Researcher: The target is the flagellar protein FlgN from a Clostridiaceae bacterium: MEAINLIKQLNKISGRKLNLLQELESLTFKQKEYIKEKKYDEVDQVIQEKQKLMDLIDKLDADFAIYSQKLKNVLGIASLESLPGFNIEGTKELKEIVGEIYAKLTDIKKQDAENTTLLKNELNETRDRINHNNTFKQVTKAYGPAKPINPSYFFDKKK

The starting design is a 63-residue minibinder: MMSREEFIEEIKKIAEELKEESDDDEYEEIVEAFLESDIDNDRIRWLMLLYLRTLLFPAKERR

Co-folded model of the target and the binder:
């Protein structure tokens, strides 16, 4: 049956997406640990691995959109939220796995926001430390040694 | 190891993606402050790139 087969494809795509999101979640946790440990080469490597996963997820999202539209056309509905009313095999599974995907994305977005804040704080602290050091060096240079060891400097200026 | 020219090109590229993907523009102020300052070294460049690249994921994940 065409609708049953479309729902099977949507469940298959969603299952693969959930697996990729579990990998993304694991990498996002590793990223947080590496930031805390200041292992920035490892952070960069995790970012590259996460980008590869997002590229795969984008392809799955494109496929999901195609099959989702075909299903809507077959059933004459505007939204998959109307799908449970048709009592078609696999509909409950699809609703559950889409809900799991949404929950996983919400958790990952929260963790990514925390990781972004950690990096922002480190950037700002490092910049502030360098600015503080540069201001101190410029003040010291402008005044010269704060206390001359040789009193003749003072005499030269009075004469 | 990244030259200042390579760094500037990379952050411009990321900033363009962020403008398309995000309504949050706090990063623009941080980038501008860096570009206007005399402070530039490999660690600051590295941290800036990691910050911007990490910021891009929440914007992409909204889709």
């Amino acid at each position: 049956m065409e609708a049953i087969n479309l729902i099977k494809q949507l469940n298959k795509i969603s299952g693969r997406k959930l697996n990729l999101l579990q990998e993304l979640e694991s990498l996002t946790f590793k990223q947080k640990e590496y930031i805390k440990e200041k292992k920035y080469d490892e952070v960069d490597q995790v970012i590259q691995e996460k980008q590869k996963l997002m590229d795969l997820i984008d392809k799955l999202d494109a496929d999901f959109a195609i099959y989702s539209q075909k299903l809507k056309n077959v059933l004459g509905i505007a939204s998959l939220e109307s799908l449970p009313g048709f009592n078609i095999e696999g509909t409950k599974e699809l609703k559950e796995i889409v809900g799991e995907i949404y929950a996983k994305l919400t958790d990952i977005k929260k963790q990514d926001a925390e990781n972004t804040t950690l990096l922002k704080n480190e950037l700002n602290e490092t910049r502030d430390r360098i600015n503080h050091n540069n201001t101190f060096k410029q003040v010291t240079k402008a005044y010269g040694p704060a206390k001359p060891i040789n009193p003749s400097y003072f005499f030269d200026k009075k004469k | 190891m990244m030259s200042r020219e390579e760094f500037i090109e990379e952050i411009k590229k990321i900033a363009e993606e962020l403008k398309e993907e995000s309504d949050d523009d706090e990063y623009e102020e941080i980038v501008e402050a860096f570009l206007e300052s005399d402070i530039d070294n490999d660690r600051i460049r590295w941290l800036m790139l990691l910050y911007l690249r990490t910021l891009l994921f929440p914007a992409k994940e909204r889709r």

How does it sit?

Modeller: Mainly on its third helix. Binder Ile44, Leu47, Leu50 and Tyr51 cover a largely nonpolar target surface that includes Tyr40, Leu119, Leu123 and Ile130. Around it, binder Glu26 and Arg53 form salt bridges with target Lys120 and Asp44. All structures and effects on binding here are computational predictions, not measurements.

Researcher: What do the binder replacements p.Ala33Glu and p.Trp46Met do?

Modeller: Ala33, in helix 2, grazes target Arg127, while Trp46, in helix 3, rests on target Asp44. The pair is computed to be favorable and becomes the baseline. Glu33 forms a salt bridge with Arg127, and Met46 brushes target Tyr40 and Asp41. The charge pairing may contribute, but neither replacement is tested alone.

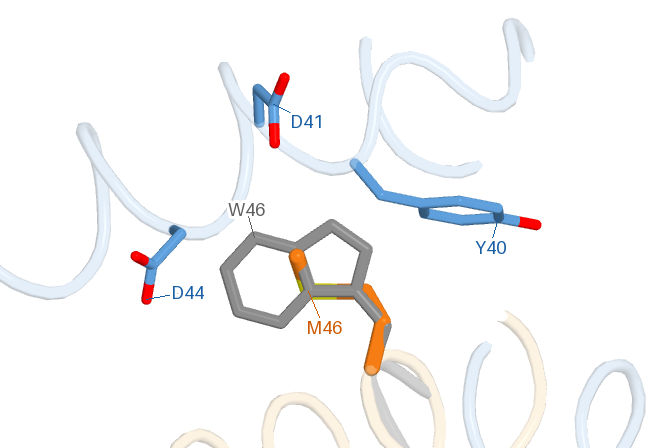
Binder p.Trp46Met beside target Tyr40, Asp41 and Asp44, with the old side chain gray, the new one orange and target residues blue. The close-ups each come from a single predicted structure, whose polar contacts are dashed; the discussion ignores those that don't recur across predictions.

Researcher: What about p.Met48Tyr with p.Arg53Tyr?

Modeller: In helix 3, Met48 touches target Leu123, and Arg53 pairs with target Asp44 while lying against Ile47. The modelled interface deteriorates sharply, so the baseline stays. The mutant has no reliable placement. Losing a salt bridge while accommodating two bulky rings is a possible cause.

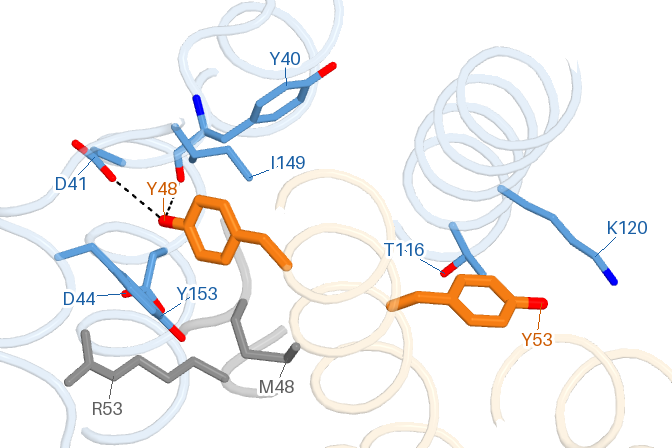
Binder p.Met48Tyr and p.Arg53Tyr, with target residues including Tyr40, Asp44 and Lys120.

Researcher: And p.Ile44Asn with p.Met48Val?

Modeller: Both original side chains touch target Leu123, and Ile44 also reaches target Thr126, Arg127 and Ile130. The predicted effect is negative. The binder shifts, leaving Asn44 just grazing Thr126 and Val48 just grazing Leu123. A polar amide and a shorter side chain probably cover this greasy patch less well.

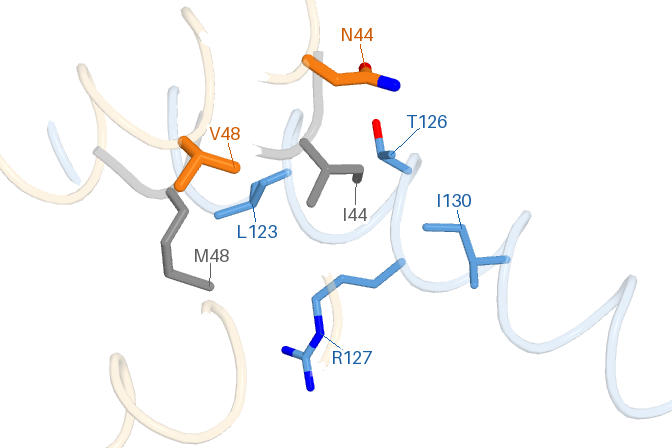
Binder p.Ile44Asn and p.Met48Val beside target Leu123, Thr126, Arg127 and Ile130.

Researcher: How do p.Ile30Asp and p.Phe57Leu fare?

Modeller: Ile30, in helix 2, leans on target Lys120, and Phe57, in helix 3, on target Lys50, Gln51 and Met54. The prediction is essentially unchanged, so neither is kept. Asp30 forms a salt bridge with Lys120, while Leu57 retains Lys50 and Met54 but loses Gln51. Gain and loss may cancel.

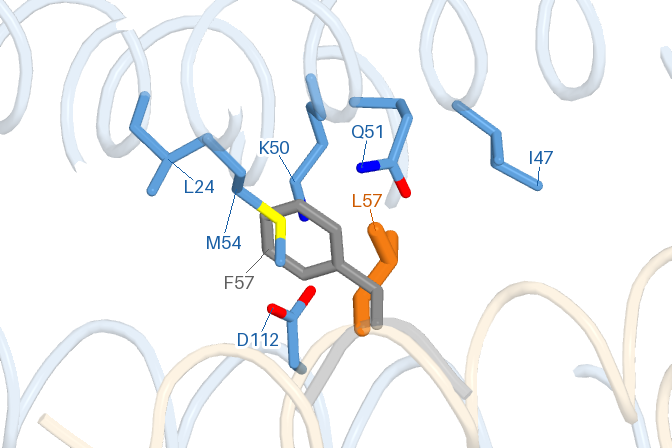
Binder p.Phe57Leu, with target residues including Lys50, Gln51 and Met54.

Researcher: What about p.Asp38Ala with p.Phe57Tyr?

Modeller: Asp38, in a loop, skims target Phe154, and Phe57 sits as before. This mutant is computed to be neutral. Ala38 has no steady partner, while Tyr57 touches target Ile47 and hydrogen-bonds to target Gln51. The binder shifts and loses some packing on target Leu119 and Ile130, perhaps offsetting that bond.

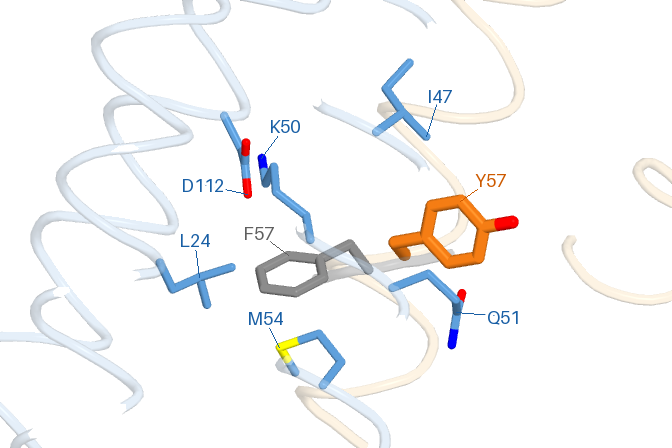
Binder p.Phe57Tyr, with target residues including Ile47 and Gln51.

Researcher: And p.Asn41Val with p.Arg62Asp?

Modeller: Loop residue Asn41 lightly touches target Ile130, and Arg62, near the binder's end, lightly touches target Lys109. The modelled interface holds level. Val41 remains marginal, while Asp62 forms a salt bridge with Lys109. Exposed charge pairs often add little because water competes for them, which may apply here.

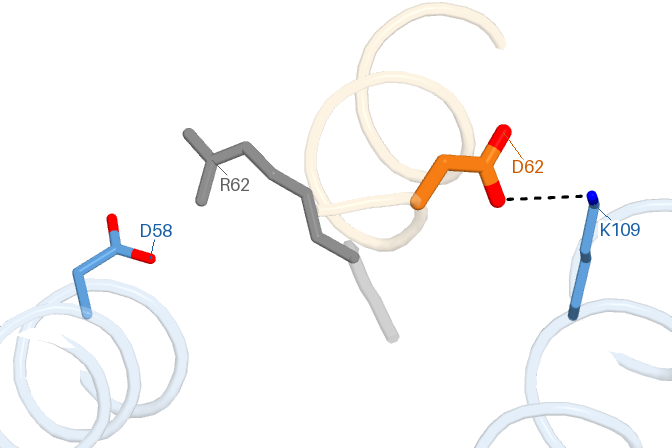
Binder p.Arg62Asp beside target Asp58 and Lys109.

Researcher: What happens with p.Glu33Asp and p.Leu50Trp?

Modeller: Glu33 pairs with target Arg127, and Leu50 nestles among target Tyr40, Val43, Asp44 and Leu119. This combination is expected to hurt badly, and no trustworthy pose emerges. Tryptophan may be too large for that pocket, though the shorter reach of aspartate could also matter.

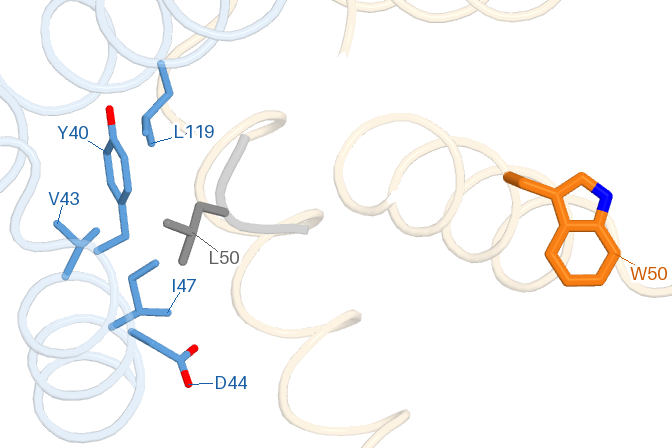
Binder p.Leu50Trp laid onto the earlier design's pose, with target Tyr40, Val43, Asp44, Ile47 and Leu119.

Researcher: What happens with p.Leu50Val and p.Thr54Ser?

Modeller: Leu50 occupies that pocket. One turn along, Thr54 hydrogen-bonds to target Gln31 and touches target Asn115, Thr116 and Leu119. The modelled interface improves, and both replacements join the baseline. Val50 keeps the same neighbors, Ser54 hydrogen-bonds to Thr116, and binder Tyr51 gains contact with Leu119. Smaller side chains may let the helix settle more comfortably, though the credit cannot be divided.

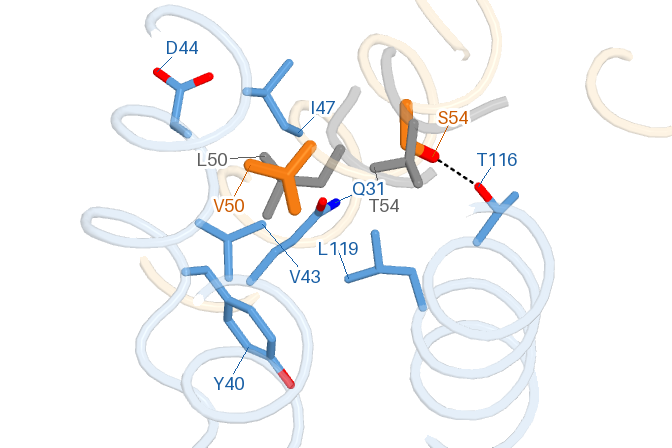
Binder p.Leu50Val and p.Thr54Ser, with target residues including Gln31, Tyr40, Thr116 and Leu119.

Researcher: How about p.Tyr51His with p.Phe57Glu?

Modeller: Tyr51 lies across target Leu119, Lys120 and Leu123, while Phe57 now only grazes target Gln51. The mutant is computed to be unfavorable. His51 keeps the same partners. Glu57 gains a salt bridge to target Lys50 and a hydrogen bond to target Gln31, but approaches the target's acidic Asp112. That repulsion, or histidine's poorer cover of the leucines, may outweigh the gains.

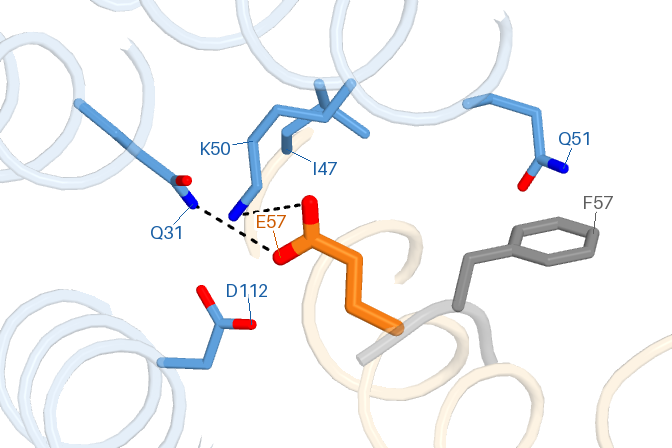
Binder p.Phe57Glu, with target residues including Gln31, Lys50 and Asp112.

Researcher: And p.Pro58Ser?

Modeller: Pro58, late in helix 3, makes only glancing contact with target Asp112. The predicted effect is strongly positive, and this mutant becomes the baseline. Ser58 merely brushes target Asp112 and Thr116, so contacts do not explain the gain. Proline lacks the backbone amide hydrogen that helices use for bonding, so replacing it plausibly steadies this stretch.

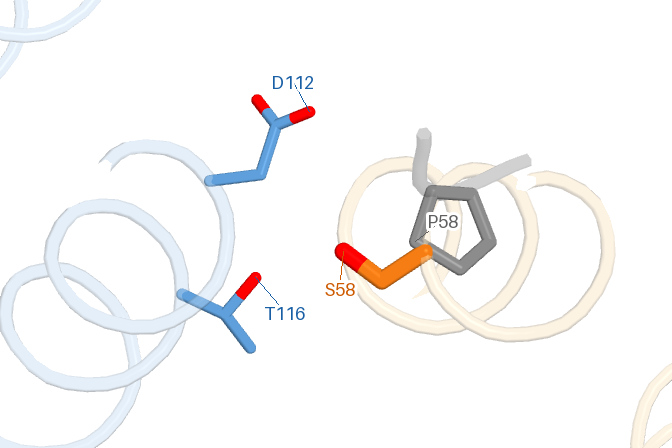
Binder p.Pro58Ser beside target Asp112 and Thr116.

Researcher: What does p.Glu29Asp do?

Modeller: Glu29, in helix 2, has no lasting contact with the target. Predicted binding stays about the same. Asp29 has no partner either, and retaining the charge away from the interface probably disturbs little.

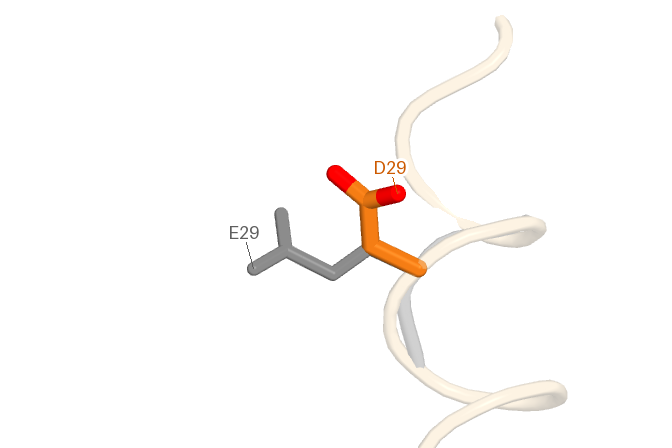
Binder p.Glu29Asp, with no target residue near enough to draw.

Researcher: What about p.Asp25Glu with p.Glu61Met?

Modeller: Loop residue Asp25 has no steady target partner. Glu61, in helix 3, touches target Lys109 and sits near the like-charged target Asp112. The computed effect is neutral. Glu25 stays free, and Met61 meets target Ile108 and Lys109. The binder shifts, and its Glu26 and Ile30 lose target Lys120, possibly cancelling any relief from repulsion.

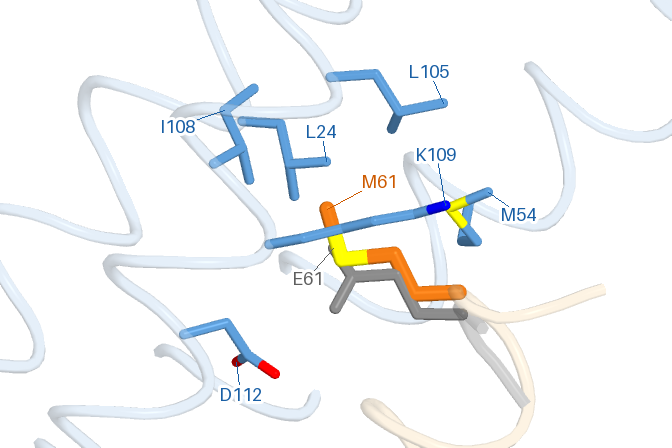
Binder p.Glu61Met, with target residues including Ile108, Lys109 and Asp112.

Researcher: And p.Ile11Val with p.Arg53Gln?

Modeller: Ile11, in helix 1, touches target Phe154, while Arg53 engages target Asp44 and Ile47. The pair is expected neither to help nor to hurt. In a shifted pose, Val11 loses its contact and Gln53 retains only Ile47. This suggests that the salt bridge to Asp44 is dispensable, and that its loss alone does not explain the double-tyrosine mutant.

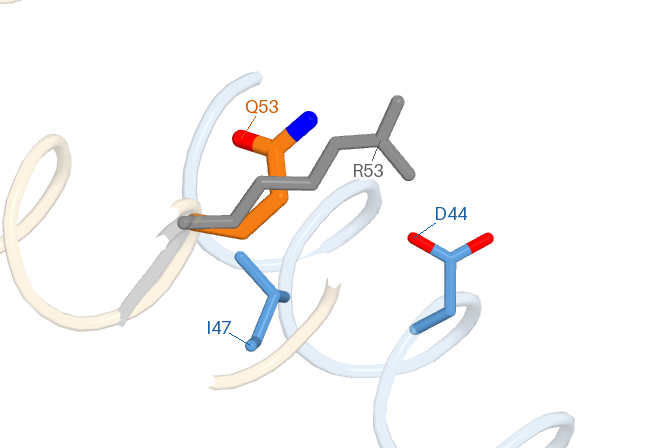
Binder p.Arg53Gln beside target Asp44 and Ile47.

Researcher: What does p.Glu61Met do alone?

Modeller: Glu61 again starts against target Lys109, near Asp112. The prediction hardly moves, so glutamate stays. Met61 touches target Leu105, Lys109 and Asp112, and binder Ser58 gains hydrogen bonds to target Asp112 and Thr116. With both methionine mutants neutral, the like-charge contact probably costs little.

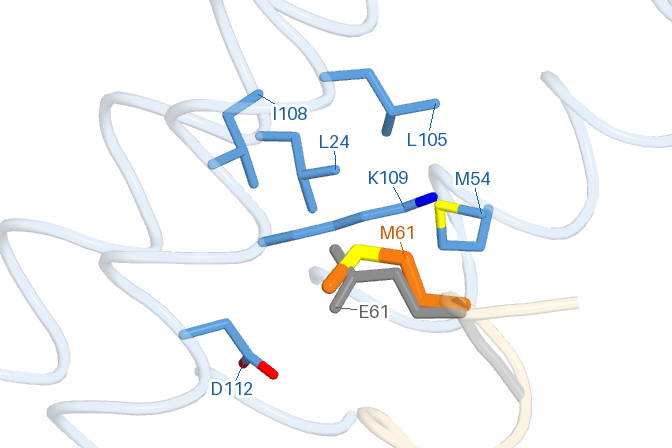
Binder p.Glu61Met, with target residues including Leu105, Lys109 and Asp112.

Researcher: How do p.Phe34Asn and p.Met46Asn fare?

Modeller: Phe34, in helix 2, spans target Leu123, Thr126, Arg127 and Ile130. Met46 now rests on target Tyr40 and Asp44. The modelled interface deteriorates. Asn34 keeps only Leu123, and Asn46 just skims target Tyr40 and Asp41. Lost nonpolar coverage at either site or both is the likely cause.

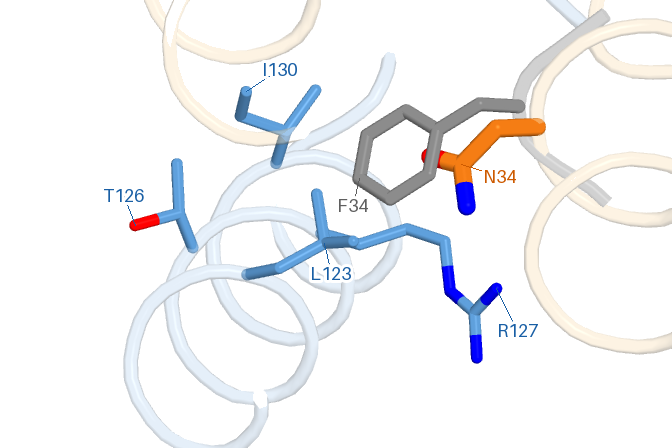
Binder p.Phe34Asn beside target Leu123, Thr126, Arg127 and Ile130.

Researcher: What about p.Glu33Leu with p.Glu36Ile?

Modeller: Both lie in helix 2, where Glu33 now only grazes target Arg127 and Glu36 touches target Tyr153. The predicted effect is negative. Leu33 meets target Leu123 and Ile36 meets Arg127, but the binder shifts. Its Phe34 loses Leu123, and its Glu26 and Ile30 lose target Lys120. The added hydrophobic groups may favor a poorer seating.

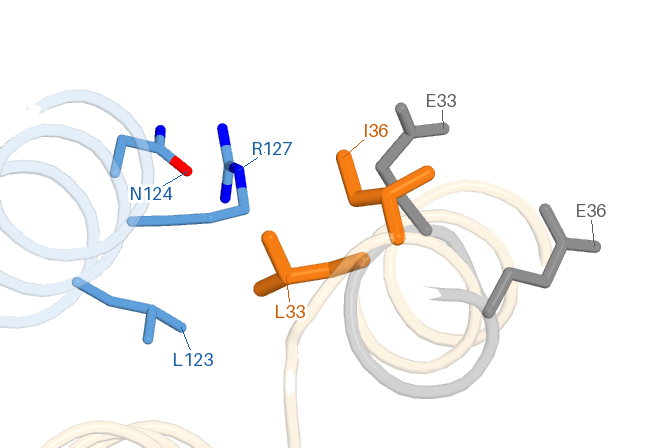
Binder p.Glu33Leu and p.Glu36Ile, with the old binder laid onto the new pose beside target Leu123, Asn124 and Arg127.

Researcher: And p.Lys12Ile with p.Glu36Tyr?

Modeller: Lys12, in helix 1, lies against target Phe154, and Glu36 against target Tyr153. These replacements are expected to hurt. Ile12 keeps Phe154 and Tyr36 reaches target Tyr143 and Pro151, while binder Phe34 loses target Thr126 and Arg127. The new peripheral contacts may come at the expense of central packing.

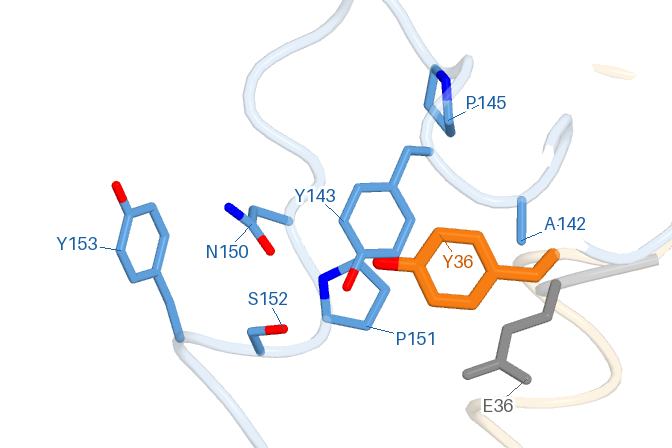
Binder p.Glu36Tyr, with target residues including Tyr143, Pro151 and Tyr153.

Researcher: Which design comes out best overall?

Modeller: The one carrying p.Ala33Glu, p.Trp46Met, p.Leu50Val, p.Thr54Ser and p.Pro58Ser. Its interface is confidently modelled and predicted to be far better than the starting one. Its sequence is: MMSREEFIEEIKKIAEELKEESDDDEYEEIVEEFLESDIDNDRIRMLMLVYLRSLLFSAKERR

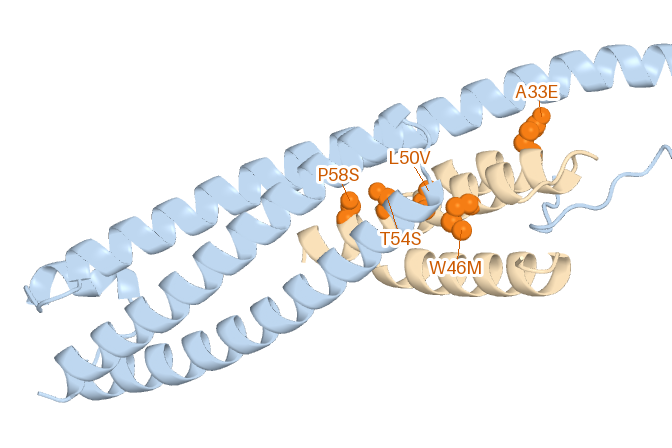
The final complex, with the target pale blue, the binder pale orange and side chains that differ from the start as orange spheres.

Researcher: What does this target want from a binder?

Modeller: The predictions favor hydrophobic or aromatic side chains at binder positions 34, 44, 47, 48 and 51, covering the target helix around Leu123, with Met46 against target Tyr40. They favor compact Val50 and Ser54 together, facing target Val43 and Thr116, and serine over proline at 58, the one gain traced to a single replacement. They also favor keeping binder Glu33 and Glu36, although that evidence comes from paired replacements.

With the same caution, they argue against bulky rings at 50 or at 48 and 53 together, small polar residues at 34 and 44, and His51 combined with Glu57. Extra salt bridges at the edges bring no dependable predicted gain, so the emphasis falls on a well-seated third helix with its nonpolar contacts intact.